Nanobody design against a bacterial DUF4926 domain

A leucine near the N-terminus of the target, a bacterial DUF4926 domain-containing protein, stood out in this site: the starting nanobody gathered aromatic and aliphatic side chains around it. All structures and effects described here were computed, and none was confirmed by experiment.

Target sequence: MNFKELETVVLNRDLPEHRLRQGDLGAVVHVYEPDGLEVEFVSASGKTEALVTLKSSDVRAVADGDLVAVRRLDRSA

Starting nanobody, numbered sequentially like the target: QVQLQESGGGLVQPGGSLRLSCAASGSTVSDYSMGWYRQDPGKGRELVALITSIGRTLYAGSVKGRFTISRDNAKNTVYLEMSSLKPEDTAVYYCNAHRFDSGGNLLIFWGQGTQVTVSS

In silico complex, binder last:
Amino acid sequence: MNFKELETVVLNRDLPEHRLRQGDLGAVVHVYEPDGLEVEFVSASGKTEALVTLKSSDVRAVADGDLVAVRRLDRSA
Amino acid sequence: QVQLQESGGGLVQPGGSLRLSCAASGSTVSDYSMGWYRQDPGKGRELVALITSIGRTLYAGSVKGRFTISRDNAKNTVYLEMSSLKPEDTAVYYCNAHRFDSGGNLLIFWGQGTQVTVSS
């Protein structure tokens, strides 16, 4: 699947090192050939939570049936 | 509604330097990720540099070590300091602002572009 810069994506797997989970929304901010992406994940207030280098297979496009939901971040352990 | 105005482009010799500015109006952009993209005729825009709302930066590999992005939230402005300029840096440079709203919609705003030409 080809993604474009400034496209909304949905995380397809947990990334516990970044406190991210499957279903989190992000924006593609850069595309690396052949299958790499830089994805920005943000809090509801607009602050950047993470910039993460991912493979295209780690995300999917937003689908027509998706419901956008709020997830509270876990406390640091 | 955010409006973005670039300035500082122009003609410069190889090895030279330029400073681009992007003044934002209509809204405070402190909660936005801001960036510079560039475009050759007939091609898509590509990222040059990004600075997030919390000050993290990302650079395209072709400009790393030569370009520096910064922001001044008090002036509602983002900057691109370009040094060691090469002919391949010639492009129209666009300022960008983006964020998600509370409904999960990606809001994207662009400036009109400023031409940078690097030529002997």

That leucine, target L6, met binder Y37, H98, L106, I108 and W110. Nearby, target E40 formed hydrogen bonds with binder S33 and H98, while CDR2 lay against target G46, K47, T48 and L51. Each trial made replacements in the working design, the best nanobody so far, and was compared with it.

1. T52R, L58A and L106Q reduced predicted binding. Binder T52 had rested on target T48, L58 on target E38, and L106 on target L6 and A27. The variant had no reliable pose, so its contacts were unknown, but a polar glutamine may have suited that nonpolar patch poorly. The starting design stayed.

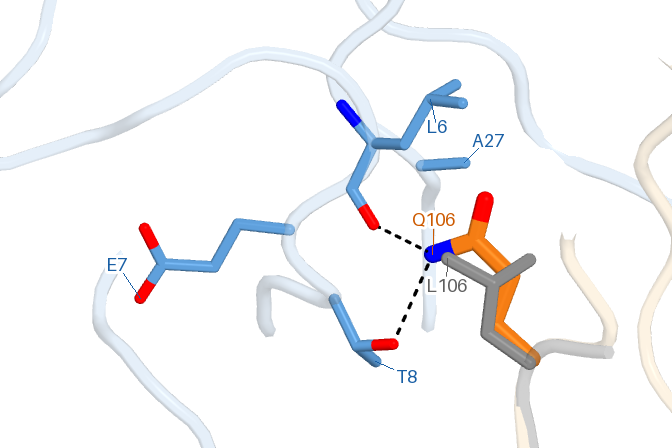
L106Q beside target L6, E7, T8 and A27, with the old side chain gray, the new one orange and target residues blue. These views use one predicted model apiece and draw its polar contacts as dashes; some don't hold up in repeat predictions, and the text doesn't count them.

2. D31S, S53V and L58V left predicted binding about unchanged. Binder position 31 only grazed the target in either form. V53, lacking a hydroxyl, traded hydrogen bonds to the backbone of target G46 and T48 for packing on G46, while V58 touched target H30 and L51 as well as E38. Gains and losses may have cancelled, and nothing was kept.

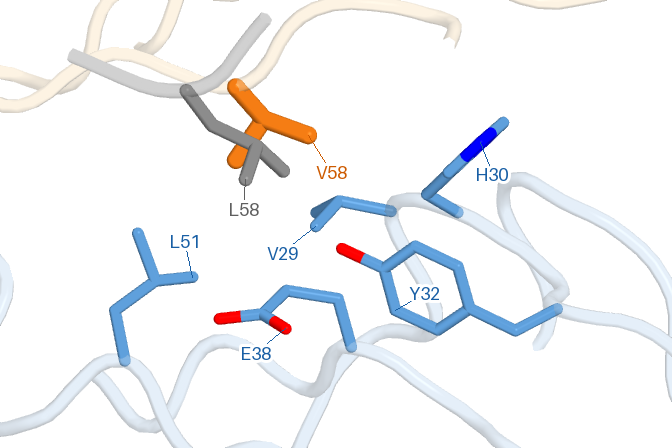
L58V with target H30, E38 and L51.

3. With R56K, N96Y and H98A, the modelled interaction got much weaker, and no dependable pose emerged. Binder R56 had lain against target L51, and N96 had brushed target L6. H98 had both covered L6 and bonded to target E40, so losing its ring was a plausible cause, though not an isolated one.

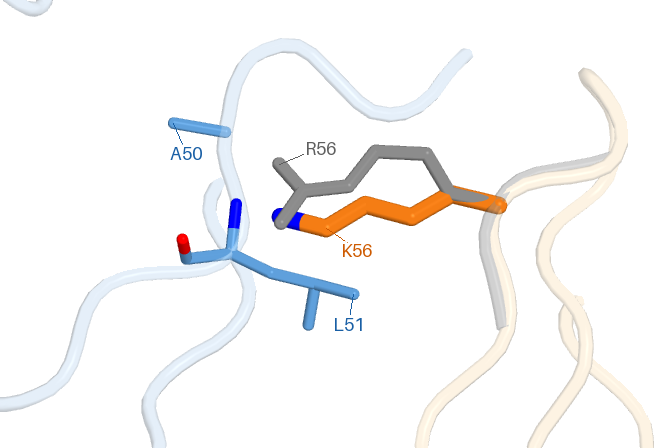
R56K, laid onto the earlier design's pose, near target A50 and L51.

4. The predicted effect of S53T, I54Y and R56M, all in CDR2, was positive. Binder T53 kept the hydrogen bond to the target T48 backbone, lost the one to G46 and added packing on K47. Y54 covered target K47 and T48 as isoleucine had, and M56 lay on target T48 and A50 instead of L51. Extra nonpolar surface along this strand may have helped. This became the working design.

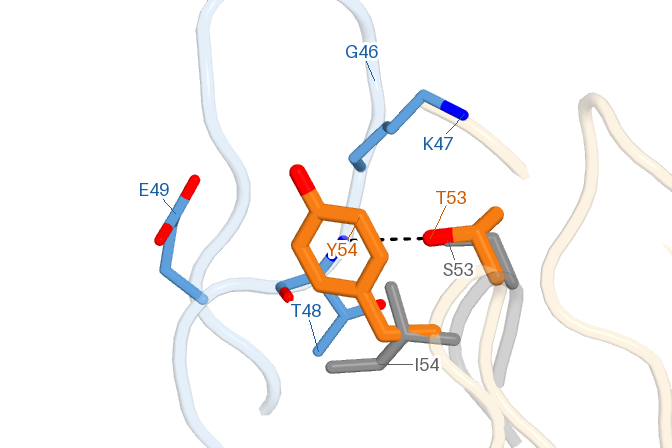
S53T and I54Y with target G46, K47, T48 and E49.

5. S33T, Y54I and L58W made predicted binding stronger. Binder T33 kept the hydrogen bond to target E40 and also packed against it, though the serine's bond to T48 was gone. The restored I54 touched target T48 but not K47, and M56 gained contact with L51. W58 extended beyond target E38 to H30 and hydrogen-bonded to target Y32, as an indole's broad face and NH allow. All three were carried forward.

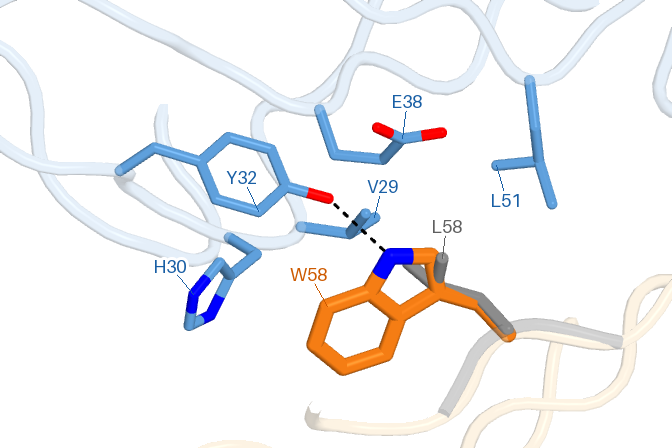
L58W among target H30, Y32, E38 and L51.

6. L50W, I54P and G104N were predicted to be very harmful. Binder L50 had sat on target V29, I54 on target T48, and G104 had skimmed target L25 and V68. The model could not place the variant with confidence; tryptophan may have crowded V29, or proline may have distorted CDR2.

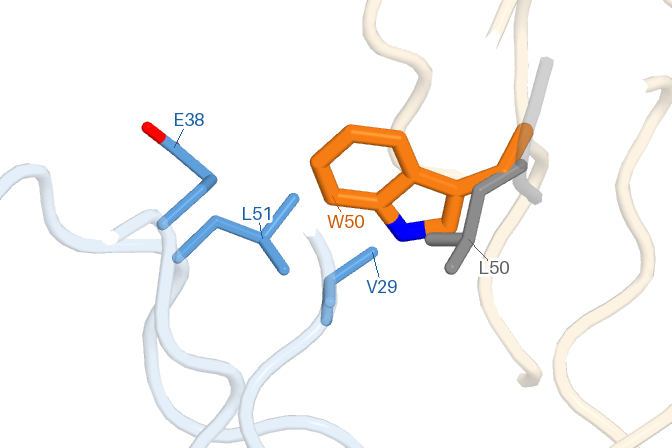
L50W near target V29, E38 and L51.

7. Predicted binding was much weaker with L50F and T52Y. Binder F50 still met target V29, Y52 reached target E40 and L51 in addition to T48, and binder R99 gained a hydrogen bond to the target S45 backbone. These contacts did not explain the loss, although the larger rings may have fitted awkwardly.

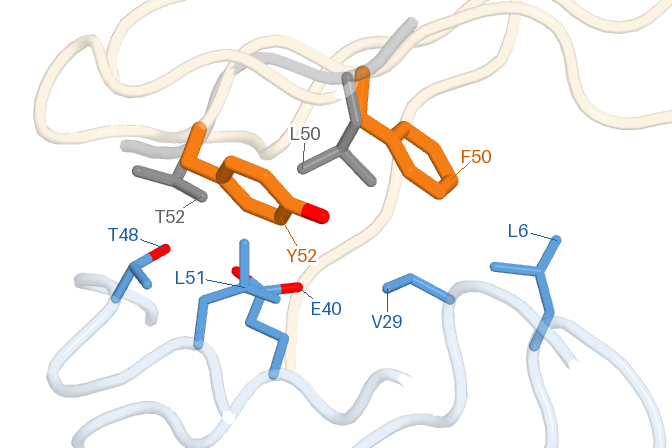
T52Y and L50F with target V29, E40, T48 and L51.

8. T52V, W58M and H98S had a large negative predicted effect and left the pose uncertain. Valine preserved the shape of binder T52, which had touched target T48, but not its hydroxyl. Methionine lacked the ring that had bonded to target Y32, and serine was probably too short to span target L6 and E40 as H98 had.

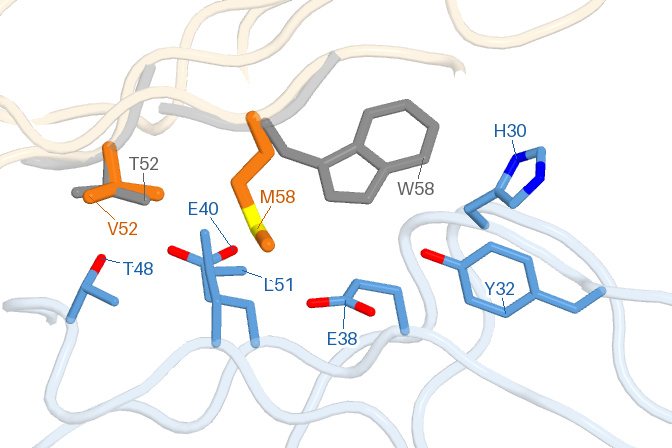
W58M and T52V, laid onto the earlier design's pose, near target H30, Y32, E38 and T48.

9. The modelled interaction weakened sharply with T33L, T53S and I54S, which yielded no trustworthy pose. Leucine could not reproduce the hydrogen bond from binder T33 to target E40. The serines also removed nonpolar surface beside target T48, where T53 had bonded and I54 had packed.

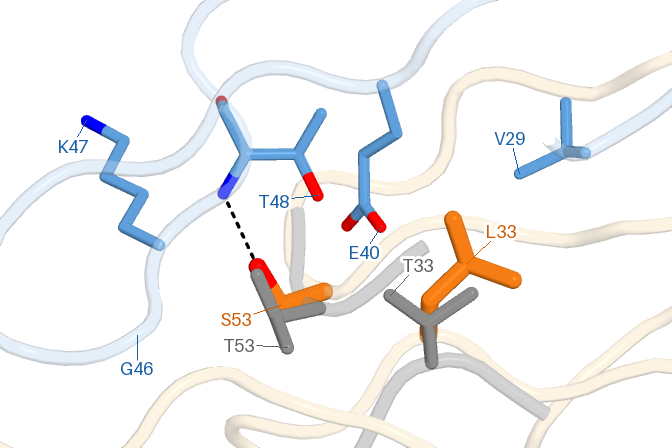
T33L and T53S with target E40, G46, K47 and T48.

10. T33F and L106I greatly reduced predicted binding, again without a reliable pose. Phenylalanine put a bulky ring where a hydroxyl had bonded to target E40. Isoleucine was the milder replacement, though its different branching may have altered the fit on target L6 and A27.

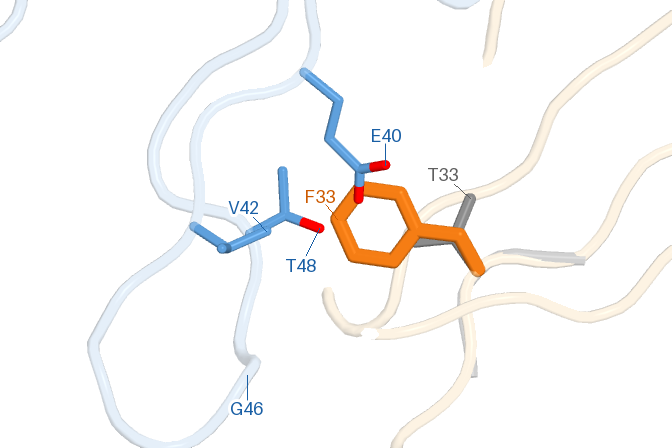
T33F, laid onto the earlier design's pose, near target E40, V42 and T48.

11. Binder replacements Y32L and G104I improved predicted binding. Position 32 made no lasting target contact before or after. Where glycine had only skimmed the surface, I104 packed on target L25 and V62 and made a backbone hydrogen bond to target T8; binder T53 also gained a backbone bond to target T48. Covering that hydrophobic patch was the likelier source of the gain, and both replacements entered the working design.

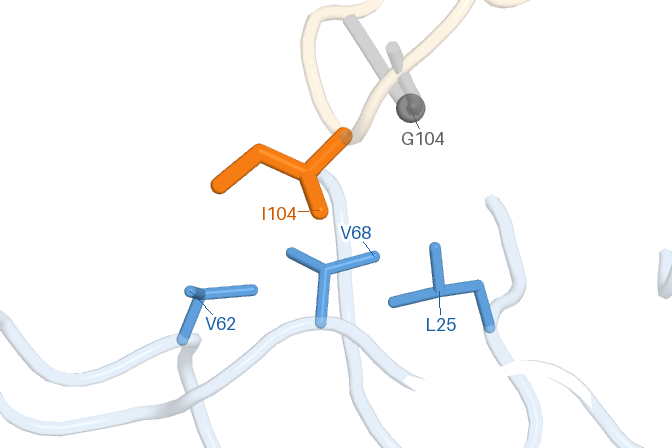
G104I with target L25, V62 and V68.

12. T33K, N96V and L106S made predicted binding far weaker, and the variant could not be placed reliably. Lysine might have paired with target E40, but was perhaps too long for the space binder T33 had filled. Serine offered little to cover target L6 and A27, while binder N96 had been only a marginal contact.

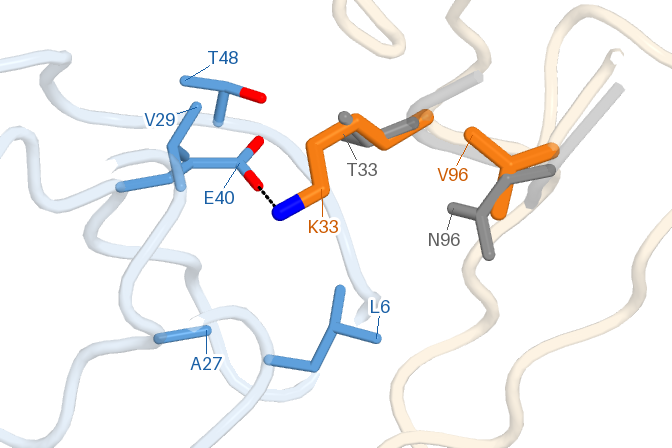
T33K and N96V near target L6, V29 and E40.

13. For T33D, I104V and L106E, the predicted effect was strongly negative, with no dependable pose. In the earlier arrangement, binder D33 would have faced the like charge of target E40, and E106 would have brought a charge against target L6 and A27. V104 also had less reach toward target L25 and V62.

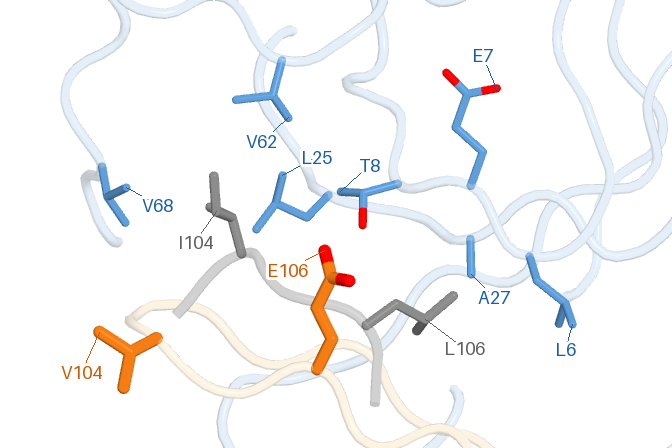
L106E and I104V, laid onto the earlier design's pose, near target L6, L25, A27 and V62.

14. W58E, F100N and L106H were predicted to be highly harmful and left the pose unresolved. Binder F100 had lain across target T8, G26, A27 and V42, and L106 on L6 and A27, so polar replacements probably covered this surface poorly. E58 also risked repulsion from target E38.

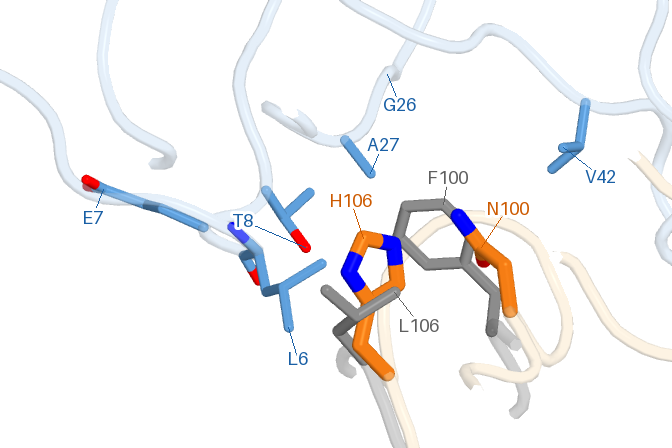
F100N and L106H with target L6, T8, G26, A27 and V42.

15. M56R and I104G, both returns to starting residues, weakened the modelled interaction. Binder R56 hydrogen-bonded to the backbone of target L51 instead of packing on that residue. G104 barely reached target L25 and lost the contacts with V62 and T8. This supported the value of nonpolar contact at these positions without separating their contributions, and the working design kept M56 and I104.

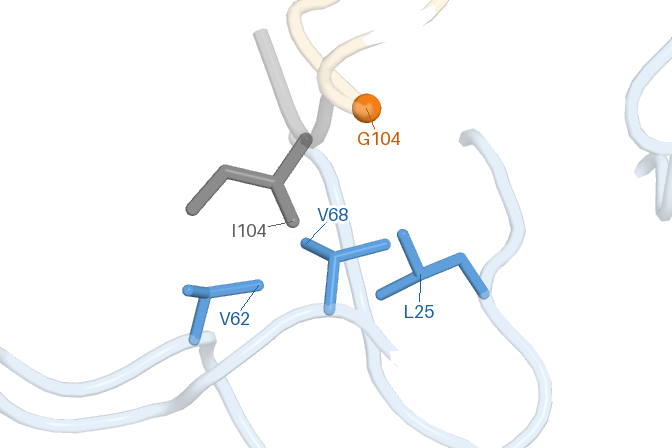
I104G beside target L25, V62 and V68.

16. Predicted binding fell steeply with W58N, F100W and I108M. Binder N58 still bonded to target Y32 and touched E38, but lost H30. W100 added target L25 to the old contacts, I104 shifted from target V62 to V68, and M108 stayed on target L6. Such modest changes did not readily account for so large a loss.

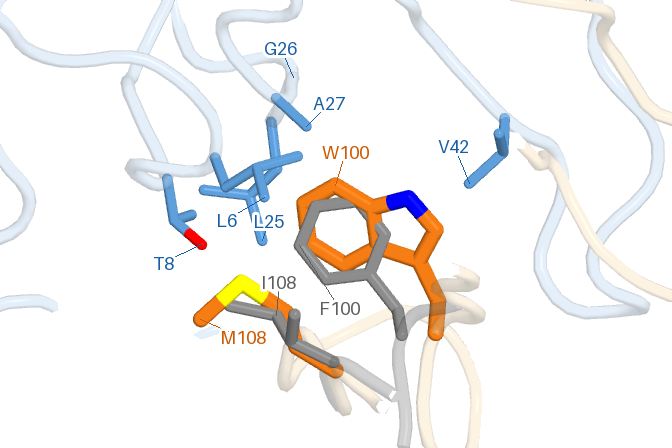
F100W and I108M with target L6, T8, L25, A27 and V42.

17. T33S, I54L and L106P made the modelled interaction much weaker. Binder S33 kept its hydrogen bond to target E40 but not the packing, and L54 touched target K47 without T48. P106 gave up target A27 and only grazed L6 and T8. Binder F100 also lost target T8, and T53 its backbone bond to T48, suggesting that both loops had loosened.

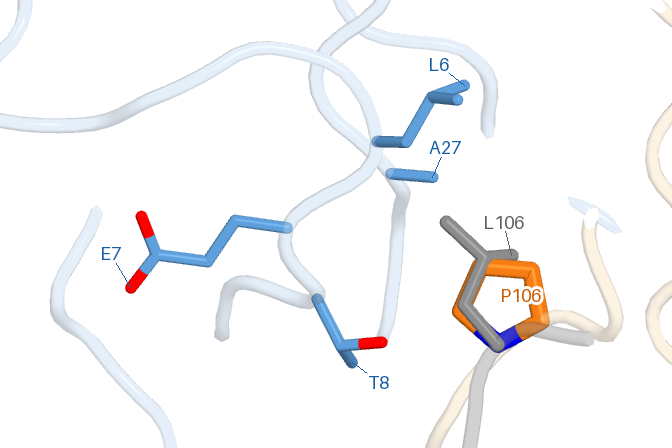
L106P near target L6, E7, T8 and A27.

18. T33S and I108E had a large negative predicted effect and produced no reliable pose. Serine at binder position 33 had bonded to target E40 in other designs, so suspicion fell more on the glutamate, which put a charge where I108 had covered target L6.

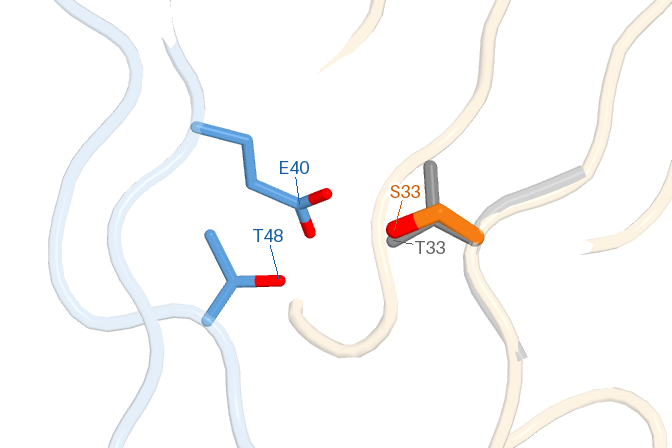
T33S, laid onto the earlier design's pose, near target E40 and T48.

The best design overall came from trial 11 and differed from the start by Y32L, S33T, S53T, R56M, L58W and G104I. Its predicted binding was far stronger than the starting nanobody's, with moderate confidence in the modelled interface.

Final nanobody: QVQLQESGGGLVQPGGSLRLSCAASGSTVSDLTMGWYRQDPGKGRELVALITTIGMTWYAGSVKGRFTISRDNAKNTVYLEMSSLKPEDTAVYYCNAHRFDSGINLLIFWGQGTQVTVSS

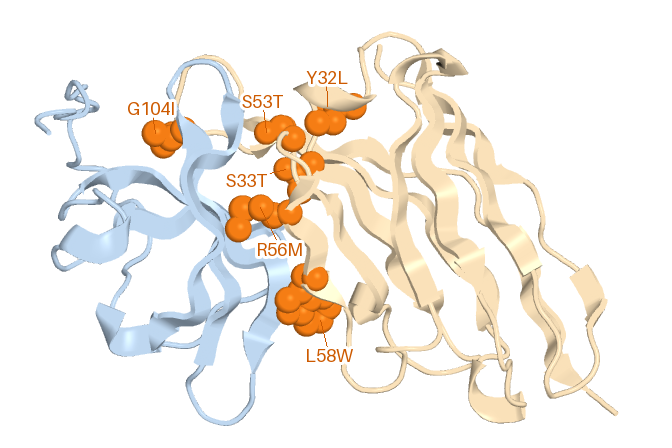
The final complex, with the target pale blue, the binder pale orange and side chains that differ from the start as orange spheres.

Because replacements always came in groups, the preferences at single positions remained inferences. The predictions favored hydrophobic cover for target L6 and its neighbours from binder F100, L106, I108 and W110, extended by I104 onto target L25 and V62. At target E40 they favored a small hydroxyl-bearing residue, binder T33, together with H98. In CDR2, they favored L50 on target V29, compact T52 and hydrogen-bonding T53 at target T48, nonpolar I54 and M56 along target K47 to L51, and W58 across target H30, Y32 and E38.

The choices to avoid, judging by the predictions, were bulky or charged residues at binder position 33, aromatic rings at 50 and 52, loss of H98, and polar or charged side chains at 100, 106 and 108. Even conservative replacements at 106 and 108 appeared only in variants with much weaker predicted binding, so shape probably mattered there as well as hydrophobicity.